The starting design is an 89-residue helical minibinder that lays its fourth helix and C-terminal tail against a flavodoxin-like domain-containing protein from Bacillota, with support from its first and third helices. The site consists mostly of loops and is rich in tyrosine and tryptophan. All structures and outcomes here are computed, and none is measured in an experiment.

Target sequence: MKTLIVYFSWSNNTKNLVEEINKKLHYDVIRIEKEHPYSSDYNQCAYVEAKEEVEKHIHPQIKELKVDVNNYDRILLFFPIWWYTFPMPVGTFIEQIKNYQGQVALFENSYTNDVQYVKNSIEDFKSIAPSIKVENGLFNKTVEDHIKFITDKKY

Starting binder sequence: MSEEEKEKVFEFQLSAMRELVKALAELAGVDEDKLYEEFKKIVEKNKDDKEALYKESVKKAREFGKKHGVNVDEAIALYEGLLDILDSV

This is the structural model for those sequences.
């Protein structure tokens, strides 16, 4: 069983979580990178760029993935919650892998601890890629919780 | 976190609060600037405690909704969306 970690992070929060987890797990890791990055200015990113993408269902272009996901039996997909669901570059990734034959588990974090976001993101995932086996991983848990969960699941 | 980064986060917290207040003021037909002066105190008090900031802001918004007979769920959802992106900084 070969596992890939895939994550989206605007700045460092999700990136740091993945890095700390992977110090113990040593999986291959790739980052979803928007071709034309979001502004570093909060108001421009939050109100103009990200909000417009969610409202208009725009999946922005992302940079070419550095691996072939079909070489992996499982993807652990990490992202923050943006505007009640996954960030739209994650939507682009999901579109690109819609024929993936392995399993995907979702690992999510948000400032506001609303479990409805987890329901939204997995429903939106299934809307884009209905043939992929997707399941919930963890939401708003610690580094240590992730290591234990992933190890116990034998991912 | 540097002092410069803390100042940016505080300004973003105020910006998110202004959007919450704008939505509440529109719902109830009240003065936005007067309402903002009340709600901004929550940010000033809790700028270093993001859980308290969120919890007190939502509590005050729900008290406002009850007082004015308006449904504040959408205004709170907007505020939550803004806070989630702010936390990505």
């Amino acid at each position: 069983m070969k596992t890939l970690i895939v994550y989206f992070s605007w700045s460092n929060n999700t990136k740091n979580l993945v890095e700390e987890i992977n110090k113990k797990l040593h999986y291959d890791v790739i980052r979803i990178e928007k071709e034309h990055p979001y502004s570093s200015d909060y108001n421009q990113c939050a109100y103009v760029e990200a909000k417009e993408e969610v409202e208009k269902h725009i999946h922005p272009q992302i940079k070419e993935l550095k691996v072939d996901v079909n070489n992996y039996d499982r993807i652990l997909l990490f992202f923050p919650i943006w505007w009640y669901t996954f960030p739209m570059p994650v939507g682009t990734f999901i579109e690109q892998i819609k024929n993936y034959q392995g399993q995907v588990a979702l690992f999510e974090n948000s400032y506001t601890n609303d479990v409805q976001y987890v329901k939204n993101s997995i429903e939106d995932f299934k809307s884009i890629a209905p043939s992929i086996k997707v399941e919930n991983g963890l939401f708003n848990k610690t580094v240590e919780d992730h290591i234990k969960f992933i190890t116990d699941k034998k991912y | 976190m540097s002092e410069e980064e803390k100042e940016k986060v505080f300004e973003f917290q105020l910006s998110a609060m202004r959007e919450l207040v704008k939505a509440l003021a529109e719902l109830a037909g009240v003065d936005e600037d007067k309402l903002y002066e009340e709600f901004k105190k929550i940010v000033e008090k809790n700028k270093d405690d993001k859980e308290a900031l969120y919890k007190e802001s939502v509590k005050k918004a729900r008290e406002f909704g009850k007082k004015h007979g308006v449904n504040v769920d959408e205004a709170i959802a907007l505020y939550e969306g803004l806070l989630d992106i702010l936390d990505s900084v």

Each variant is compared with the working design, meaning the best binder so far. Its mutations carry forward only if predicted binding improves.

We begin with Gly81 to Arg in the binder's fourth helix, where glycine only grazes the target's Trp83 and Tyr84. The change seems to hurt predicted binding. No reliable bound structure emerges, so crowding against these rings is only a possible explanation.

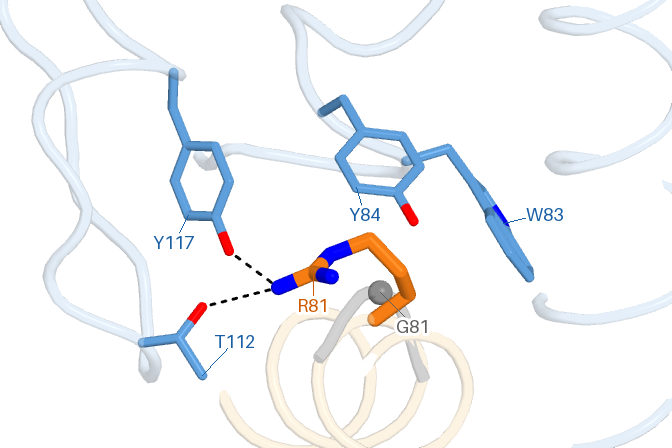
Gly81 to Arg near target Trp83 and Tyr84, with the old residue gray, the new one orange and the target's residues blue. Throughout, dashed lines are the polar contacts of just the one model drawn; the description keeps to bonds found in a majority of the models.

Further along that helix, Leu86 to Phe alters a residue resting on the target's Tyr42. Incorporating it is expected to reduce affinity sharply. This variant cannot be placed on the target with confidence either; perhaps the ring is too large for the space.

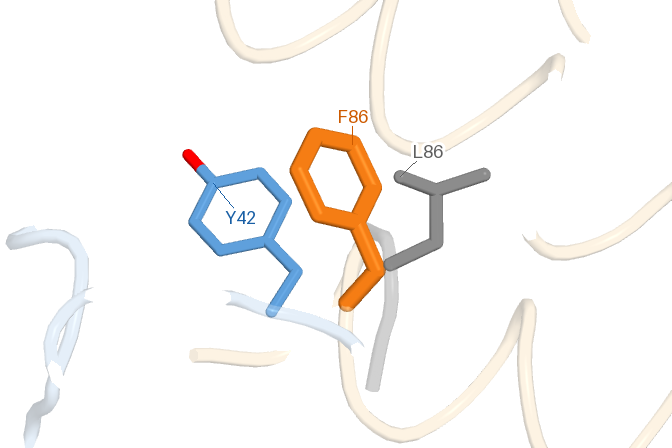
Leu86 to Phe beside target Tyr42.

Phe12 to Ile changes a first-helix residue that also leans on target Tyr42. Against the working design, the prediction is roughly a tie. Isoleucine keeps that contact, which suggests that an aromatic ring is unnecessary here.

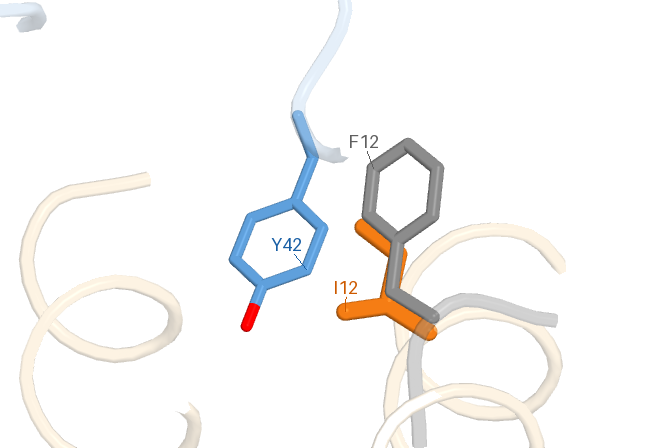
Phe12 to Ile beside target Tyr42.

Now pair Phe12 to Asn with Ala77 to Lys. The phenylalanine touches target Tyr42, while the alanine, in the fourth helix, hydrogen-bonds through its backbone to target Tyr84. Were the binder to take on both, the predicted result would be improved binding, so this becomes the working design. Asn12 stays against Tyr42, and Lys77 keeps the backbone bond while also lying against Tyr84. Lysine's long hydrocarbon stem may suit that ring, but neither mutation can be credited alone.

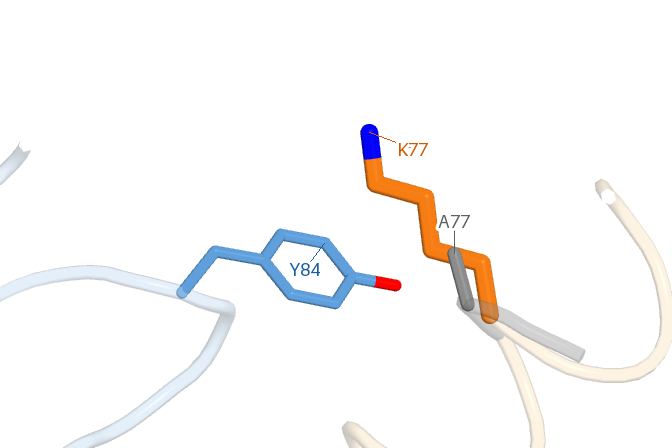
Ala77 to Lys beside target Tyr84.

In the tail, Asp87 to Val comes with Ser88 to Leu. The aspartate touches target Tyr111, the serine hydrogen-bonds to target Trp82, and their backbones bond to target Asn13 and Ser11, respectively. Following these mutations, the binder is predicted to bind more weakly. The bonds to Asn13 and Trp82 disappear, and binder Val89 leaves target Trp10. Two hydrophobic replacements may cost the tail its polar anchoring, though their effects cannot be separated.

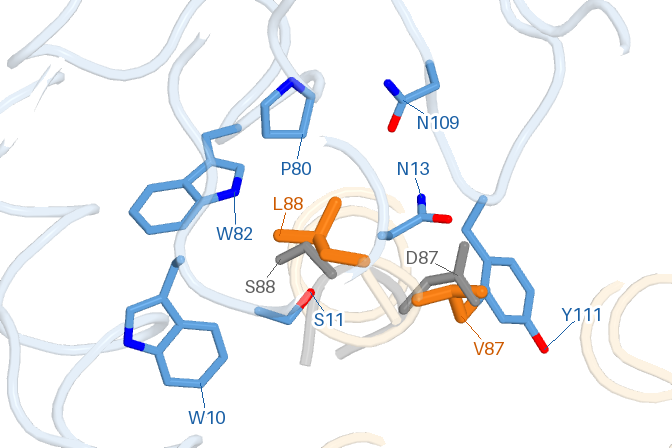
Asp87 to Val and Ser88 to Leu among target Trp10, Ser11, Asn13, Trp82 and Tyr111.

Glu19 to His replaces a first-helix residue lying against target Tyr47. Compared with the working design, it produces tighter modelled binding and is kept. Histidine holds on to Tyr47 and adds a hydrogen bond to target Asn43, while binder Leu82 gains contact with target Ala46. The likely advantage is a ring that can pack and hydrogen-bond at once.

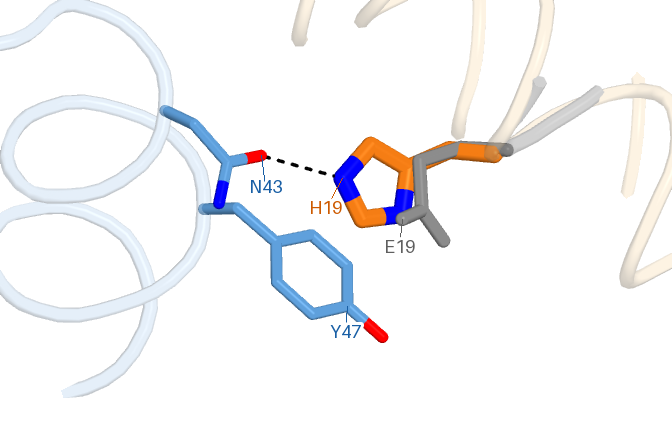
Glu19 to His with target Asn43 and Tyr47.

Leu86 to Val shortens the fourth-helix side chain that rests on target Tyr42. The change seems to help computed binding, and it joins the working design. Valine touches both Tyr42 and Tyr111 of the target. Binder Gln13 also gains a hydrogen bond to Tyr111, although binder Ser15 loses its bond to target Asn43. Together with the phenylalanine result, this suggests a tight space best filled by a compact side chain.

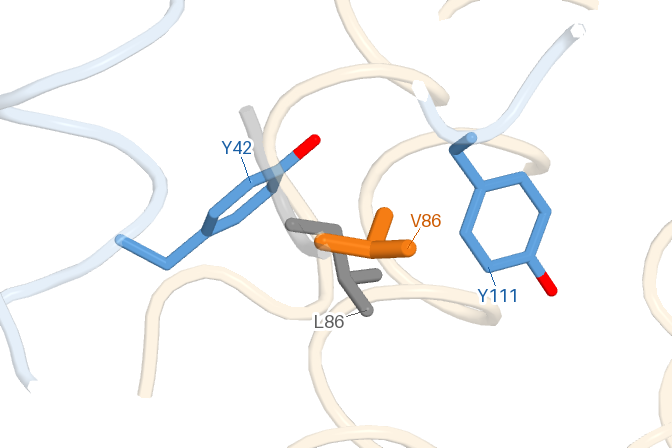
Leu86 to Val with target Tyr42 and Tyr111.

Val89 to Ala trims the binder's terminal residue, whose backbone hydrogen-bonds to target Ser11 and Asn12. Incorporating it is expected to leave affinity about the same, so valine stays. Alanine gives up those bonds and settles against target Trp10, apparently an even trade.

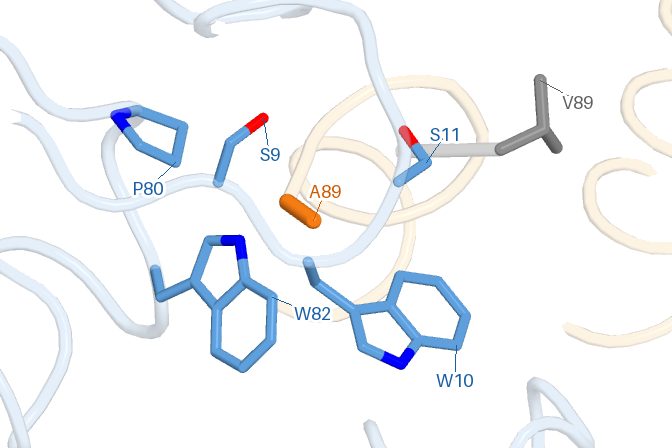
Val89 to Ala near target Trp10, Ser11 and Trp82, with the old binder laid onto the new pose.

Consider Lys50 to Glu together with Gly81 to Pro. The lysine, in the third helix, contacts target Tyr111, and the glycine skims target Trp83 and Tyr84. In predicted binding, the advantage goes to the working design by a wide margin. Glu50 still meets Tyr111 and Pro81 presses on both rings, but binder Ile85 loses Trp83 and binder Leu78 loses target Lys51. Proline may distort the helix, although the charge reversal could also contribute.

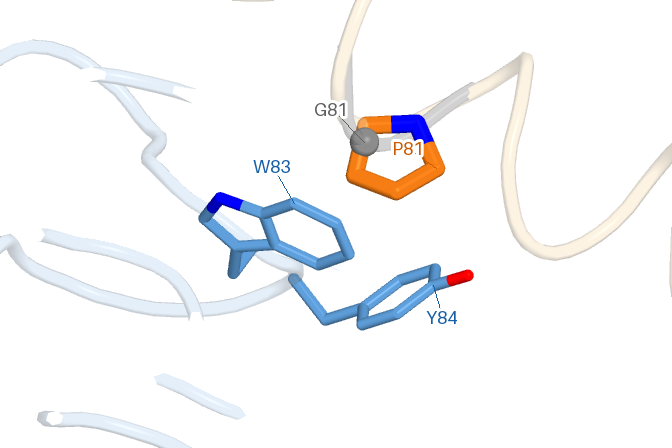
Gly81 to Pro beside target Trp83 and Tyr84.

Ser88 to Tyr enlarges a tail residue that touches target Trp10 and bonds through its backbone to target Ser11. Were the binder to adopt it, modelled binding would hardly change, so serine remains. Tyrosine contacts the target's Trp10, Tyr42, Cys45 and Trp82, and hydrogen-bonds to Trp10 and the Ser39 backbone, while the Ser11 bond goes. More contacts need not mean a better design.

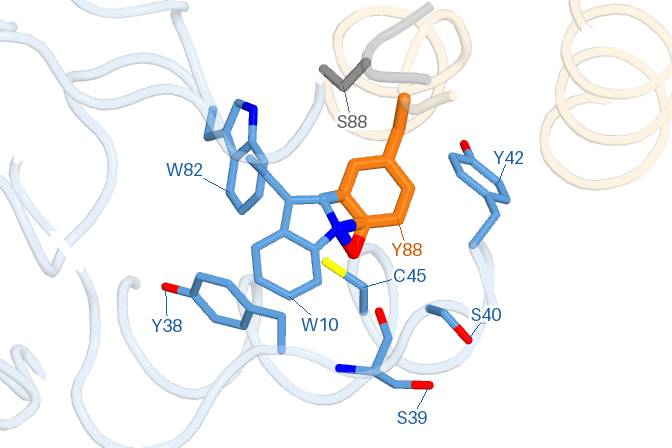
Ser88 to Tyr among target Trp10, Ser39, Tyr42, Cys45 and Trp82.

Glu5 to Asn affects a first-helix residue with no lasting target contact. Following this mutation, the binder is predicted to bind about as strongly as before, and glutamate stays. Asparagine finds no steady partner either, probably because the position lies outside the main interface.

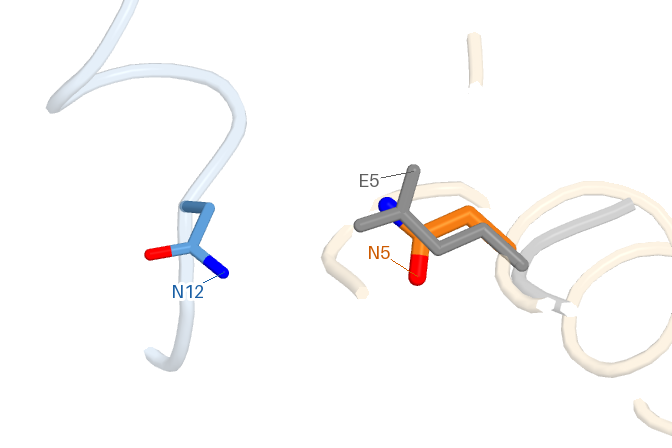
Glu5 to Asn, shown with target Asn12.

Leu78 to Asp and Ser88 to Glu introduce two acids. The leucine, in the fourth helix, lies against target Tyr47, Lys51 and Trp83, and the serine meets target Trp10 and Ser11. Compared with the working design, the pair produces roughly equivalent computed binding and is set aside. Asp78 forms a salt bridge with Lys51, while Glu88 touches target Trp10, Pro80 and Trp82 and hydrogen-bonds to Ser11 and Trp82. These gains may offset lost hydrophobic packing, including that of binder Ile85 against target Trp83.

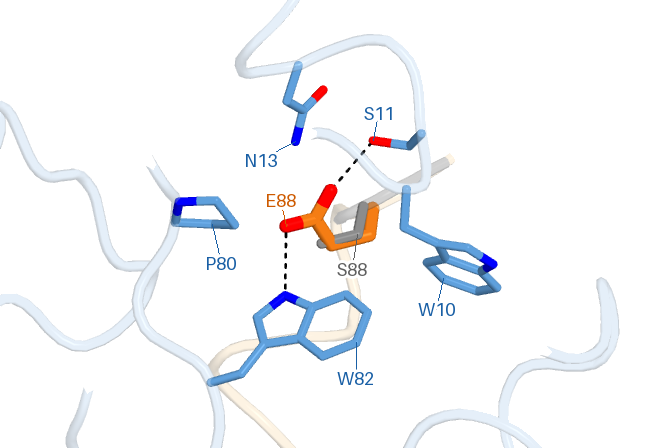
Ser88 to Glu among target Trp10, Ser11, Pro80 and Trp82.

Asp84 to Tyr replaces a fourth-helix residue that hydrogen-bonds to the target's backbone at Tyr111 and Thr112, and to its Thr112 and Tyr117 side chains. The change seems to hurt predicted binding badly. The new ring keeps the side-chain bonds and reaches the target's Tyr84, but both backbone bonds vanish. A short carboxylate probably fits this target loop in a way that a bulky phenol cannot.

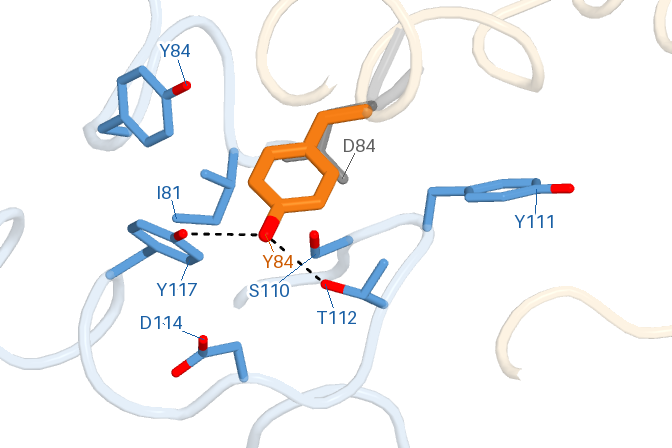
Binder Asp84 to Tyr among target Tyr84, Tyr111, Thr112 and Tyr117.

Asp87 to Ser changes the tail residue that touches target Tyr111 and bonds through its backbone to target Asn13. Incorporating it is not expected to alter affinity appreciably, and aspartate is retained. Serine loses Tyr111 but keeps the Asn13 bond, suggesting that the backbone matters more here than the charge.

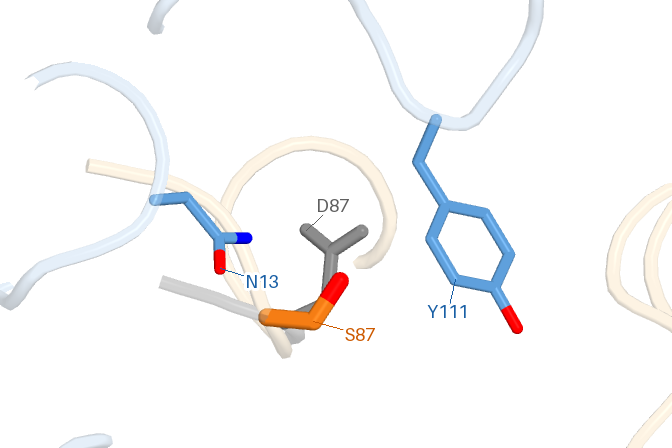
Asp87 to Ser with target Asn13 and Tyr111.

Gly81 to Val puts a branched side chain where glycine just brushes target Trp83 and Tyr84. The predicted comparison strongly favors the working design. Valine contacts both rings, but binder Lys77 loses its bond to Tyr84, binder Leu82 leaves Trp83, and binder Leu78 leaves target Lys51. The added bulk plausibly props the helix away from the target.

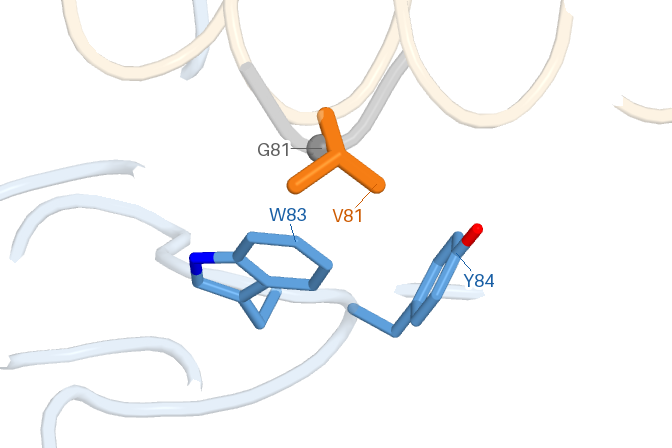
Gly81 to Val beside target Trp83 and Tyr84.

His19 to Tyr swaps the first-helix ring that meets target Tyr47 and hydrogen-bonds to target Asn43. Were the binder to take it on, the expected result would be little change in binding, so histidine stays. Tyrosine keeps the packing but loses the bond. New contacts between binder Ser88 and target Trp82 may compensate.

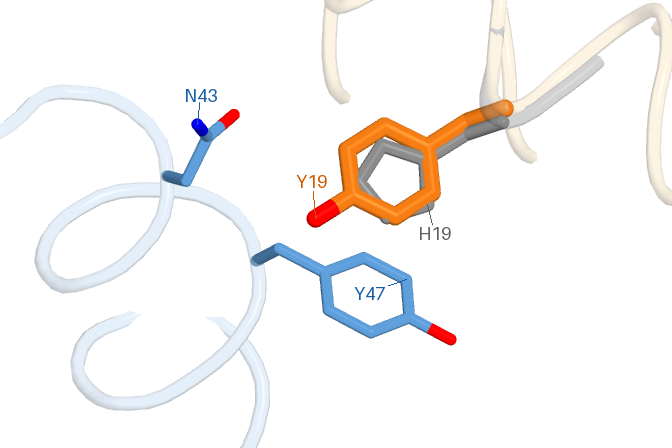
His19 to Tyr with target Asn43 and Tyr47.

Gly81 to Lys brings a long, flexible chain to glycine's glancing contact with target Trp83 and Tyr84. Following this mutation, modelled binding is weaker. Lysine lies against both rings and hydrogen-bonds to target Tyr117, yet binder Lys77 loses Tyr84 and binder Leu78 loses target Lys51. Crowding again seems likely, and flexibility may explain why lysine and arginine cost less than valine.

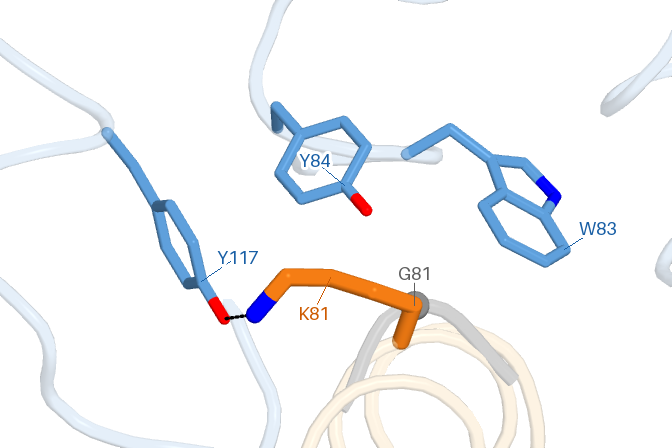
Gly81 to Lys among target Trp83, Tyr84 and Tyr117.

Glu80 to Gln neutralizes a fourth-helix residue that sits near the target's Asp114, another acid. Compared with the working design, it produces tighter predicted binding and is kept. Glutamine hydrogen-bonds to target Thr112, Asp114 and Tyr117, and the tail's contacts shift, with binder Ser88 trading target Trp10 for Trp82. The amide probably helps by removing charge repulsion and supplying a hydrogen-bond donor at nearly the same size.

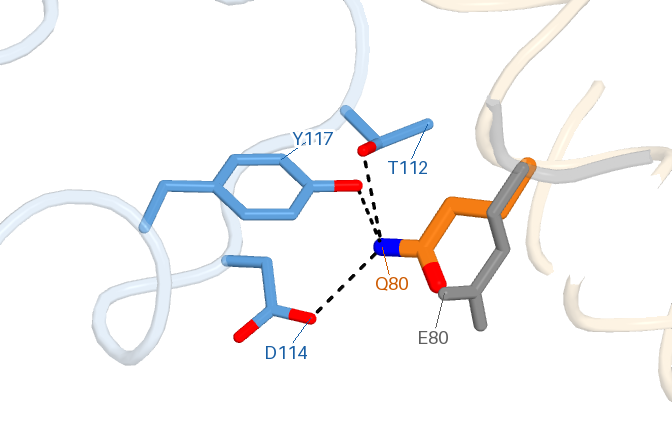
Glu80 to Gln among target Thr112, Asp114 and Tyr117.

This variant is the best overall and is predicted to bind far better than the start. It carries Phe12 to Asn, Glu19 to His, Ala77 to Lys, Glu80 to Gln and Leu86 to Val.

Final binder sequence: MSEEEKEKVFENQLSAMRHLVKALAELAGVDEDKLYEEFKKIVEKNKDDKEALYKESVKKAREFGKKHGVNVDEAIKLYQGLLDIVDSV

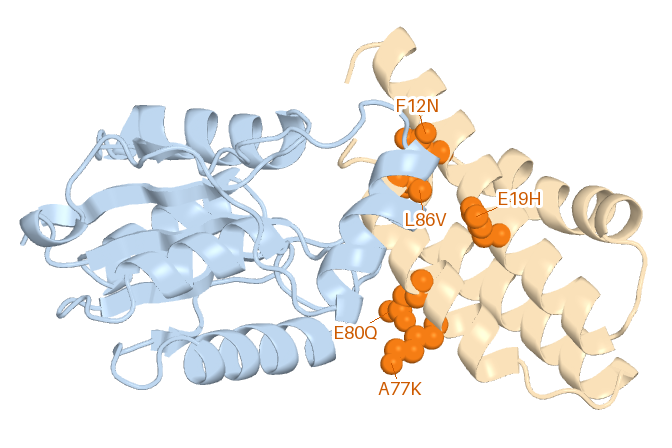
The final complex, with the target pale blue, the binder pale orange and the side chains that differ from the start as orange spheres.

For this target, the predictions favor a closely seated fourth helix with a hydrophobic patch and a polar one. Binder Leu78, Leu82, Leu83, Ile85 and a compact Val86 cover the aromatic surface formed by target Tyr42, Tyr47, Trp82, Trp83 and Tyr111. The target's stretch from Tyr111 to Tyr117 is best met by a short acid at binder position 84 and a neutral amide at 80. Glycine at 81 appears to let the helix sit close.

Around this core, the predictions favor histidine at binder position 19, with tyrosine about as good, and Lys77 together with Asn12. The tail tolerates several substitutions, though the hydrophobic pair at 87 and 88 fares worse. The main things to avoid in the binder are added bulk at 81, a large ring at 84 or 86, and a negative charge at 80 facing the target's Asp114.